# Binding a hydrophobic patch with an acidic border on a chemotaxis methylesterase

This site poses a problem of mixed chemistry. Nonpolar side chains lie among aspartates, glutamates and polar loops, so a binder has to cover the greasy surface without stranding nearby charges away from water. The target is the chemotaxis response regulator protein-glutamate methylesterase from Chitinibacteraceae, possibly just one domain of it.

Target sequence: MAVNLIEGRTARADDATPEGVVDVMLVEDSALIREALVDACAASGKVAFSAFAATAREAVDILRDRTFPLIIIDLELMEGTGFDVLTFLAQPEQEGRRPVRMVLTNHAFALYEKRARMLGVEYFFDKSLHFDEAVSTLEKEAARLAALGRTTH

Starting binder, an 88-residue minibinder: MSRLRREIFRLFRELDERFRHYVRSQRKRELVARIRRDFDRFSPEELIEKMTEFIVALRVVGRKRPAVMSEEDRRKIRELAEYAHQLV

The two are predicted to dock like this:
Amino acid sequence: MAVNLIEGRTARADDATPEGVVDVMLVEDSALIREALVDACAASGKVAFSAFAATAREAVDILRDRTFPLIIIDLELMEGTGFDVLTFLAQPEQEGRRPVRMVLTNHAFALYEKRARMLGVEYFFDKSLHFDEAVSTLEKEAARLAALGRTTH
Amino acid sequence: MSRLRREIFRLFRELDERFRHYVRSQRKRELVARIRRDFDRFSPEELIEKMTEFIVALRVVGRKRPAVMSEEDRRKIRELAEYAHQLV
């Protein structure tokens, strides 16, 4: 019995090199919202939340050193705003390494959306009203980025 | 109590009374208890943000366990989310 399991388990070595998991950075100061996003995405297996920041400064510090295929940004943060993060990402020095940018916020006003889109945001969602759409969009974008080989770990 | 705070309190009461049984984690229960205990200490903006956390928690339950949460409850949570959005 053990011999058959060992030989039949060469798929375990293949499991050790899974593809298709996309790194996502989450800029959000609520532990409950972070937990909700992790829980909502767990079943798909397509998304790994590999960096978290609660302030604009912390987020920018991480982004100076690492690249991500996708970032989720709340506009209201413990210190600073999500606009500070979007402004950093819009700098010419970031060209060629920019994540797909999704805003998920309580403050989904038309003026804020206009401003965010002027800074290059691809997706703009209200937390309470559009949570399910945001998760579905995140999973679709993760699949697309994985197909393009943009999984960046 | 101001008119805005009265509206926020009604929203909180409806979320809590109708849907608290879906919220199982200690962290989420502590959020609800803190809103109840300290309601008058929070600004209206702070209250809406905390209630958004509650609404999002409920949406996660509805998404992960559709058999547990009725379609009627999911529709009502969506209606309350729209109401909360309009208060801001």

All structures and binding changes here are predictions, not measurements. Each mutant is built on the running best and compared with it.

## R63K

R63K is a predicted loss for binding. On binder helix 3, R63 forms salt bridges with target D132 and E139 and lies against V135. The lysine mutant cannot be placed reliably. Since the charge is unchanged, arginine's reach and broad guanidinium group probably matter.

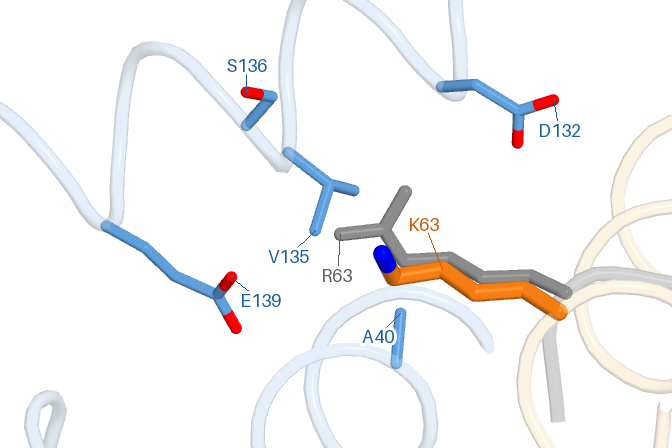
R63K near target D132, V135 and E139, with the old side chain gray, the new one orange and target residues blue. Each close-up shows one of several predicted models, with close polar atoms joined by dashes; the text counts only contacts that most of the models share.

## A81Y

Scoring A81Y suggests much poorer binding to the target. A81, on binder helix 4, sits against target S128. The mutant has no dependable bound structure, but a ring may simply be too large for a space occupied by a methyl group.

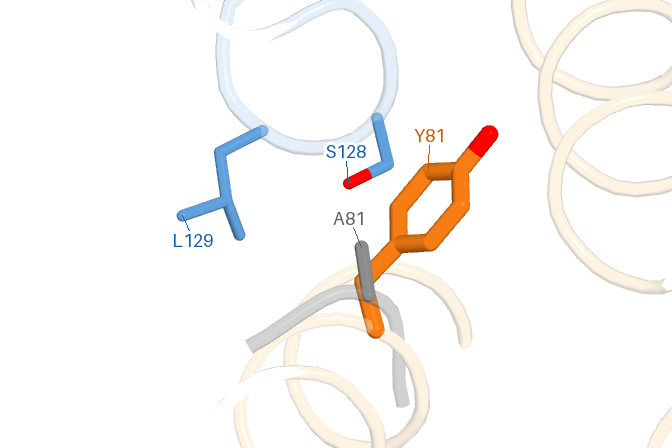
A81Y beside target S128 and L129.

## V56Y

The next mutation is V56Y, and the predicted outcome is a steep decline. Binder V56, in the middle of helix 3, nestles among target I33, K127 and F131. No convincing complex emerges with tyrosine, which probably overfills this largely nonpolar pocket.

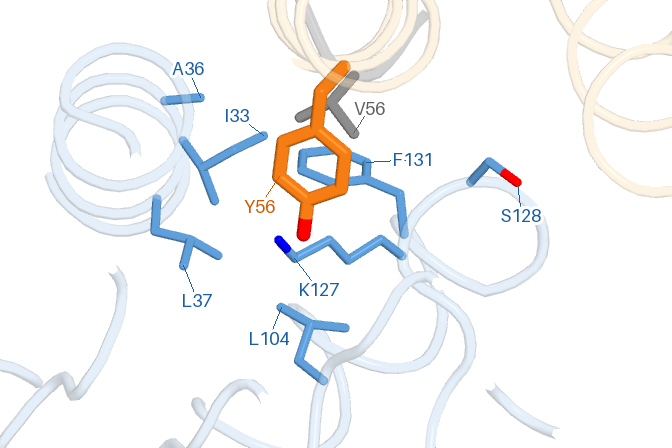
V56Y among target I33, K127 and F131.

## E53K

E53K is a modelled loss for binding. E53, on binder helix 3, hydrogen-bonds to target S30 and rests on L32 and I33. Lysine keeps the nonpolar contacts but loses the hydrogen bond, which may contribute to the decline. A new contact between binder H85 and target D126 does not make up for it.

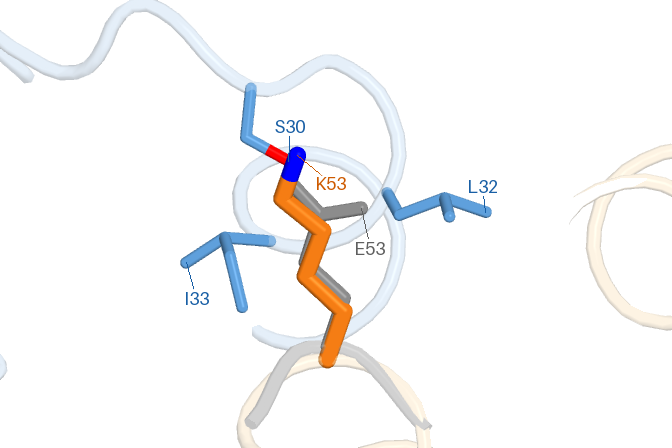
E53K next to target S30, L32 and I33.

## E53Y and V88L

Scoring E53Y with V88L suggests about unchanged binding. Y53 also gives up target S30 while keeping L32 and I33, so that hydrogen bond is not indispensable. At the binder's C-terminus, V88 contacts target F109, whereas leucine only grazes F109 and N106. Binder L31 leaves target L32, and binder E49 nears the like-charged D29. The mutations could be offsetting each other, and neither is kept.

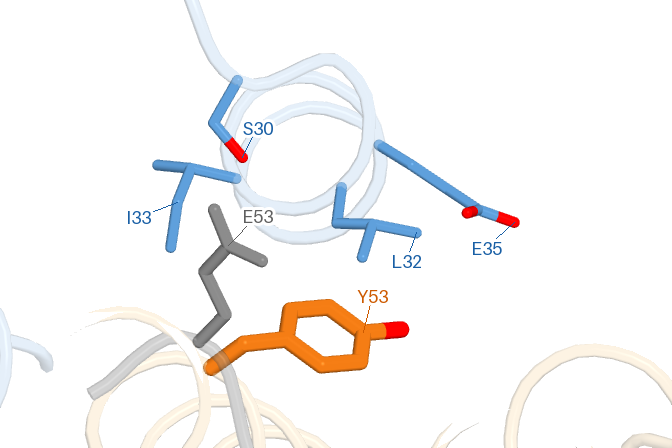
E53Y with target S30, L32 and I33.

## E49L

With E49L, the expected outcome for binding is a decline. E49, on binder helix 3, sits close to target E76, and the two should repel. Yet the leucine mutant's placement is uncertain. Removing the charge is apparently not enough, perhaps because a greasy side chain suits this polar edge poorly.

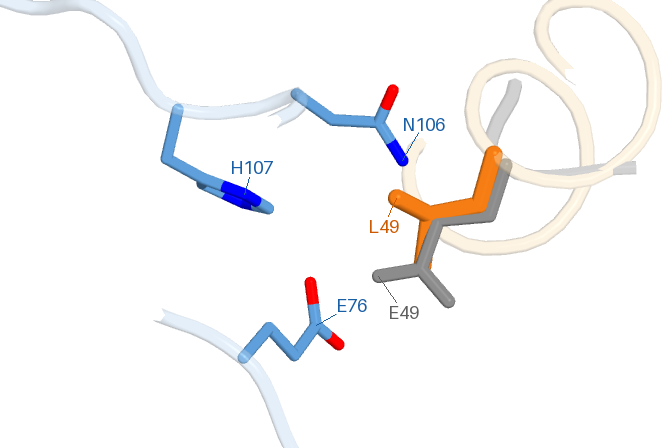
E49L near target E76, N106 and H107.

## E49R and K64R

E49R with K64R is predicted to be roughly binding-neutral. R49 replaces the repulsion with salt bridges to target D29 and E76 and touches N106. At the far end of helix 3, K64 leans on target D39, while R64 hydrogen-bonds to that residue's backbone and reaches A43.

Elsewhere, binder R27 and V60 add contacts with target E35 and A40, while binder L31 and V88 lose L32 and F109. These trades may cancel, and the starting design remains the running best.

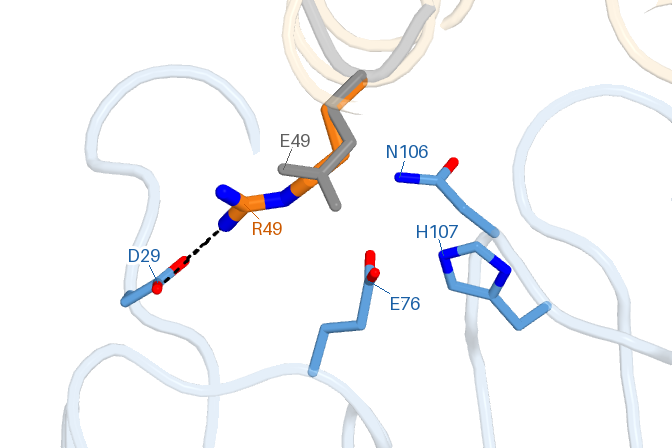
E49R with target D29, E76 and N106.

## T52D

Scoring T52D suggests far weaker binding. T52, on binder helix 3, hydrogen-bonds to target N106 and fits against N106 and K127. Aspartate yields no trustworthy arrangement. Despite the neighboring lysine, burying a carboxylate here probably costs too much lost hydration.

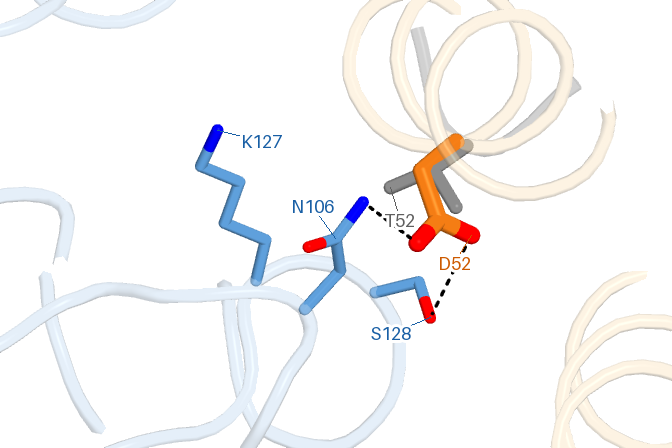
T52D beside target N106, K127 and S128.

## E49K

The binder receives E49K, and the predicted outcome is an improvement. Where glutamate faced target E76, lysine forms a salt bridge with D29. Given the leucine result, a positive charge seems more useful than merely deleting the negative one. Arginine also made salt bridges, but its effect cannot be separated from K64R. E49K joins the running best.

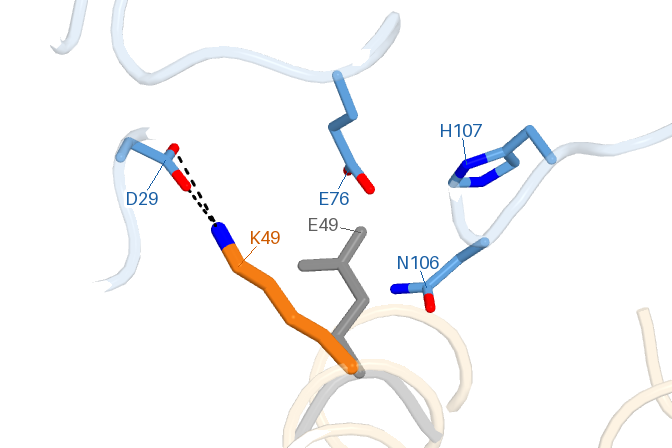
E49K near target D29 and E76.

## H85Q

H85Q is a computed loss for binding. H85, on binder helix 4, hydrogen-bonds to target D126 and presses against D126 and L129. Glutamine retains the hydrogen bond and the L129 contact but loses the close fit to D126, and binder R59 loses its salt bridge to target D132. The ring's shape may matter alongside its polarity.

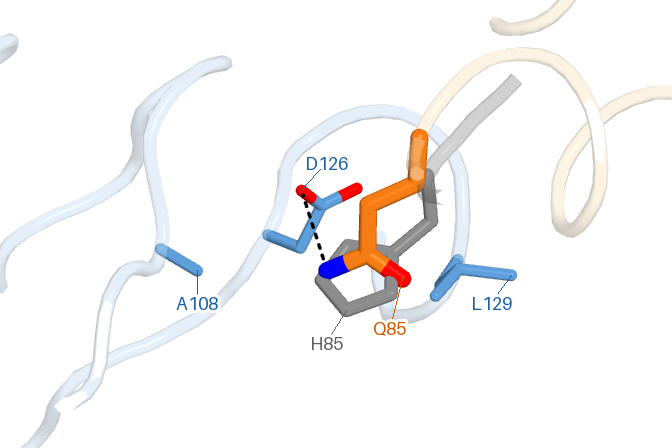
H85Q with target D126 and L129.

## T52V

Scoring T52V suggests better binding to the target. Valine trades threonine's hydroxyl for a methyl, giving up the hydrogen bond to target N106 but contacting N106, K127 and S128. Binder A81 also gains a backbone hydrogen bond to S128. Together with T52D, this suggests a position that prefers a compact nonpolar group, even among polar neighbors. T52V is carried forward.

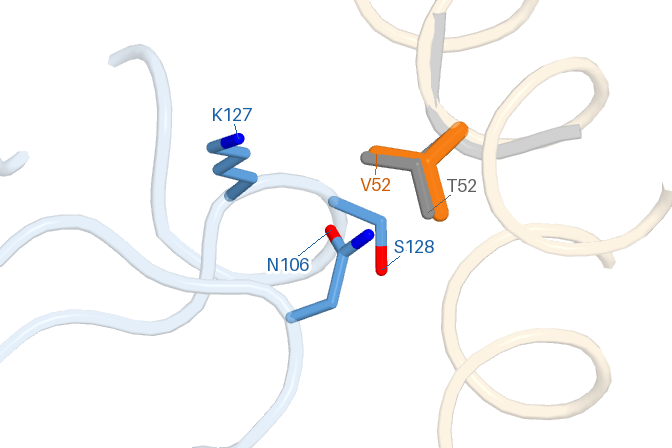
T52V against target N106, K127 and S128.

## K28Y

For K28Y, the modelled outcome is essentially no change. K28, on binder helix 2, only brushes target L32 and D39. Tyrosine settles against L32 and hydrogen-bonds to its backbone, and binder R63 gains a hydrogen bond to target S136. Why these additions bring no clear benefit is not evident, and K28 stays.

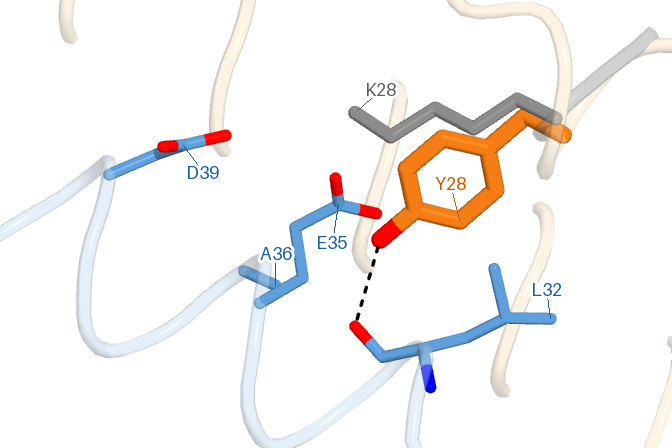
K28Y near target L32 and D39.

## R27Y

R27Y is an expected loss for binding. R27, also on binder helix 2, lies along target L32 and forms a salt bridge with E35. Tyrosine keeps only L32, and binder L31 loses its own contact with that leucine. Arginine likely fits because it offers both a hydrocarbon stem and a charged tip.

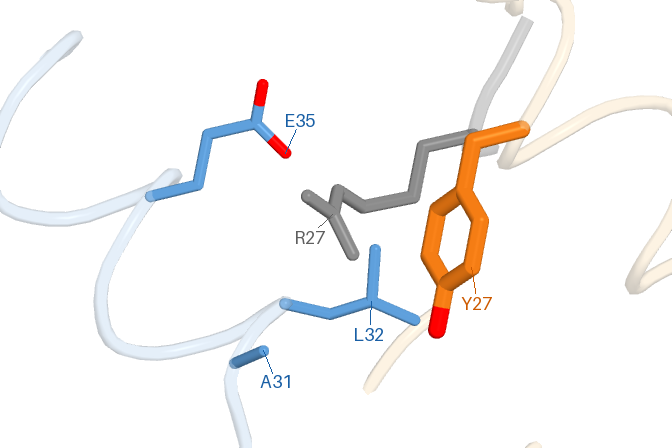
R27Y beside target L32 and E35.

## F19L and I48F

Scoring F19L with I48F suggests much better binding. Position 19, on binder helix 1, makes no lasting contact with the target as either residue. On helix 3, I48 makes none either, but phenylalanine reaches target N106 and H107, giving that loop a flat surface to rest on.

The rest of the interface shifts too. Binder S25 gains a hydrogen bond to target E35, binder R27 touches A31, and binder R63 hydrogen-bonds to the D132 backbone. The binder loses K49's salt bridge, A81's backbone hydrogen bond and E82's contact with target L129.

The new ring is a plausible contributor, but F19L could alter the binder's internal fit, and neither is tested alone. Both enter the running best.

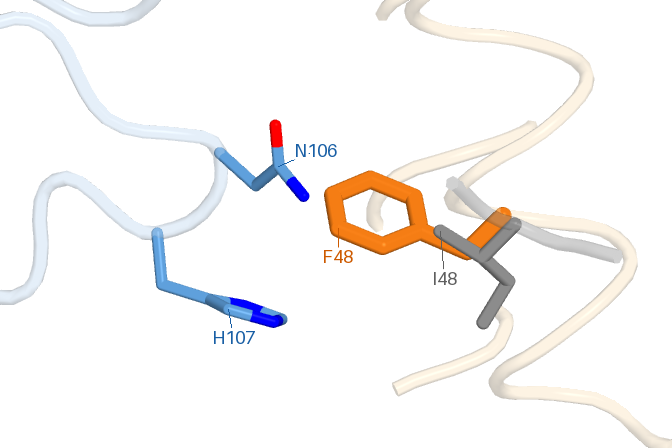
I48F with target N106 and H107.

## F48Y and R63F

Two mutations are made together, F48Y and R63F, and the predicted outcome is a decline. Binder Y48 keeps target N106 and H107 and adds a hydrogen bond to the N106 backbone. F63 touches target A40, D132 and V135, but forfeits arginine's salt bridges to D132 and E139 and its hydrogen bonds to S136 and the D132 backbone. Losing that network is the likelier cause, consistent with R63K, though the pair leaves this unproven.

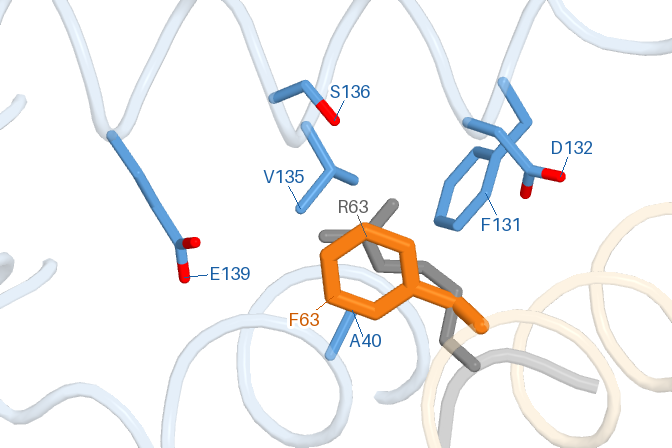
R63F among target A40, D132, V135 and E139.

## V23I

V23I is a predicted loss for binding. Neither side chain at this binder loop position keeps in touch with the target. Even so, binder S25, R27 and R63 lose contacts with target E35, A31 and D132 respectively, while binder H85 gains contacts with target H107 and D126. The extra carbon may nudge the loop, but the contacts do not establish a cause.

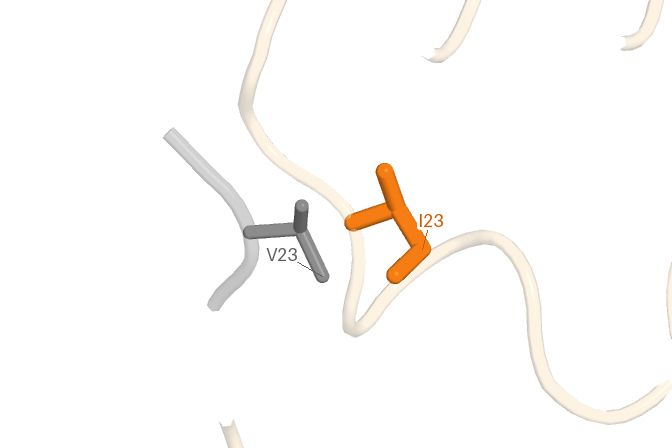
V23I, with no target residue close enough to be drawn.

## V56D and H85M

Scoring V56D with H85M suggests far poorer binding, and the complex cannot be modelled with assurance. Aspartate would put a charge into valine's pocket between target I33, K127 and F131. Methionine could not replace histidine's hydrogen bonds to target D126 and the N106 backbone, though it might still touch L129. Either mutation, or both, could be responsible.

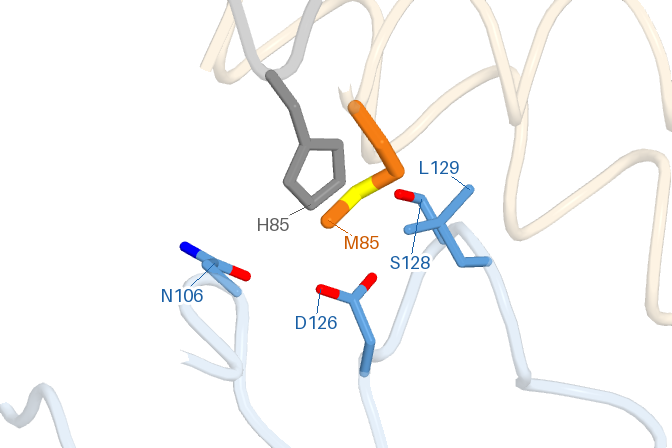
H85M, laid onto the earlier design's pose, near target N106, D126 and L129.

## V56Q

With V56Q, the computed outcome for binding is a sharp decline. Valine's contacts with target I33, K127 and F131 give way to an unresolved binding mode. Glutamine is uncharged, but longer and polar. As with tyrosine and aspartate, the likely problem is a mismatch with a pocket suited to a small hydrocarbon.

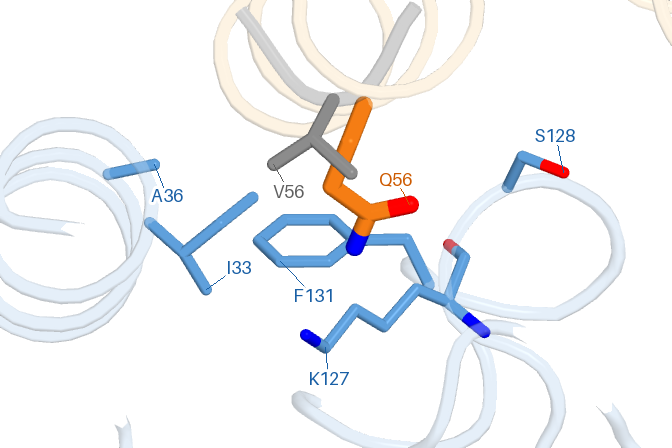
V56Q, laid onto the earlier design's pose, among target I33, K127 and F131.

## The overall best design

The best design carries F19L, I48F, E49K and T52V. It is predicted to bind far better than the start, with a confidently modelled interface.

Final sequence: MSRLRREIFRLFRELDERLRHYVRSQRKRELVARIRRDFDRFSPEELFKKMVEFIVALRVVGRKRPAVMSEEDRRKIRELAEYAHQLV

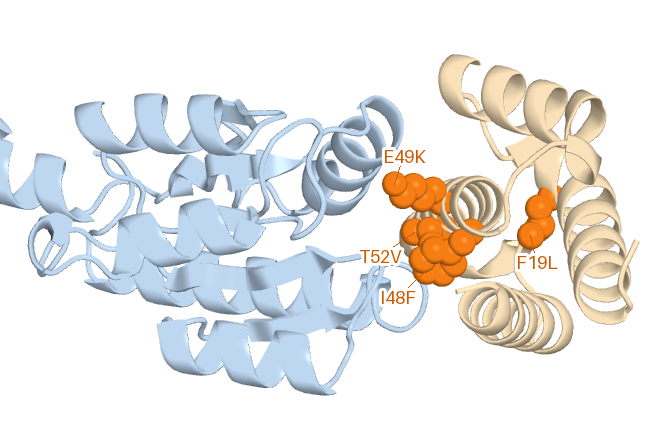
The final complex, with the target pale blue, the binder pale orange and side chains that differ from the start as orange spheres.

## What this target wants from a binder

The predictions favor a compact nonpolar center on binder helix 3: V56 against target I33 and F131, and V52 against K127 and S128. I55 and V60 extend that surface but are never varied. Helix 4 appears to need a small residue at 81, facing target S128, and prefers histidine to glutamine at 85, facing D126. F48 covers target N106 and H107, though its benefit is shown only together with F19L.

Around the acidic border, the predictions favor arginine at binder 63 for target D132 and E139, and at 27 for E35. Lysine is favored at 49, although its salt bridge does not persist in the final model. E53 supplies a hydrogen bond to target S30 and fares better than lysine.

They argue against bulk at binder 56 or 81, polar groups at 56, aspartate at 52 and leucine at 49. Even conservative swaps such as R63K and V23I can weaken predicted binding, and an added hydrogen bond does not guarantee a gain.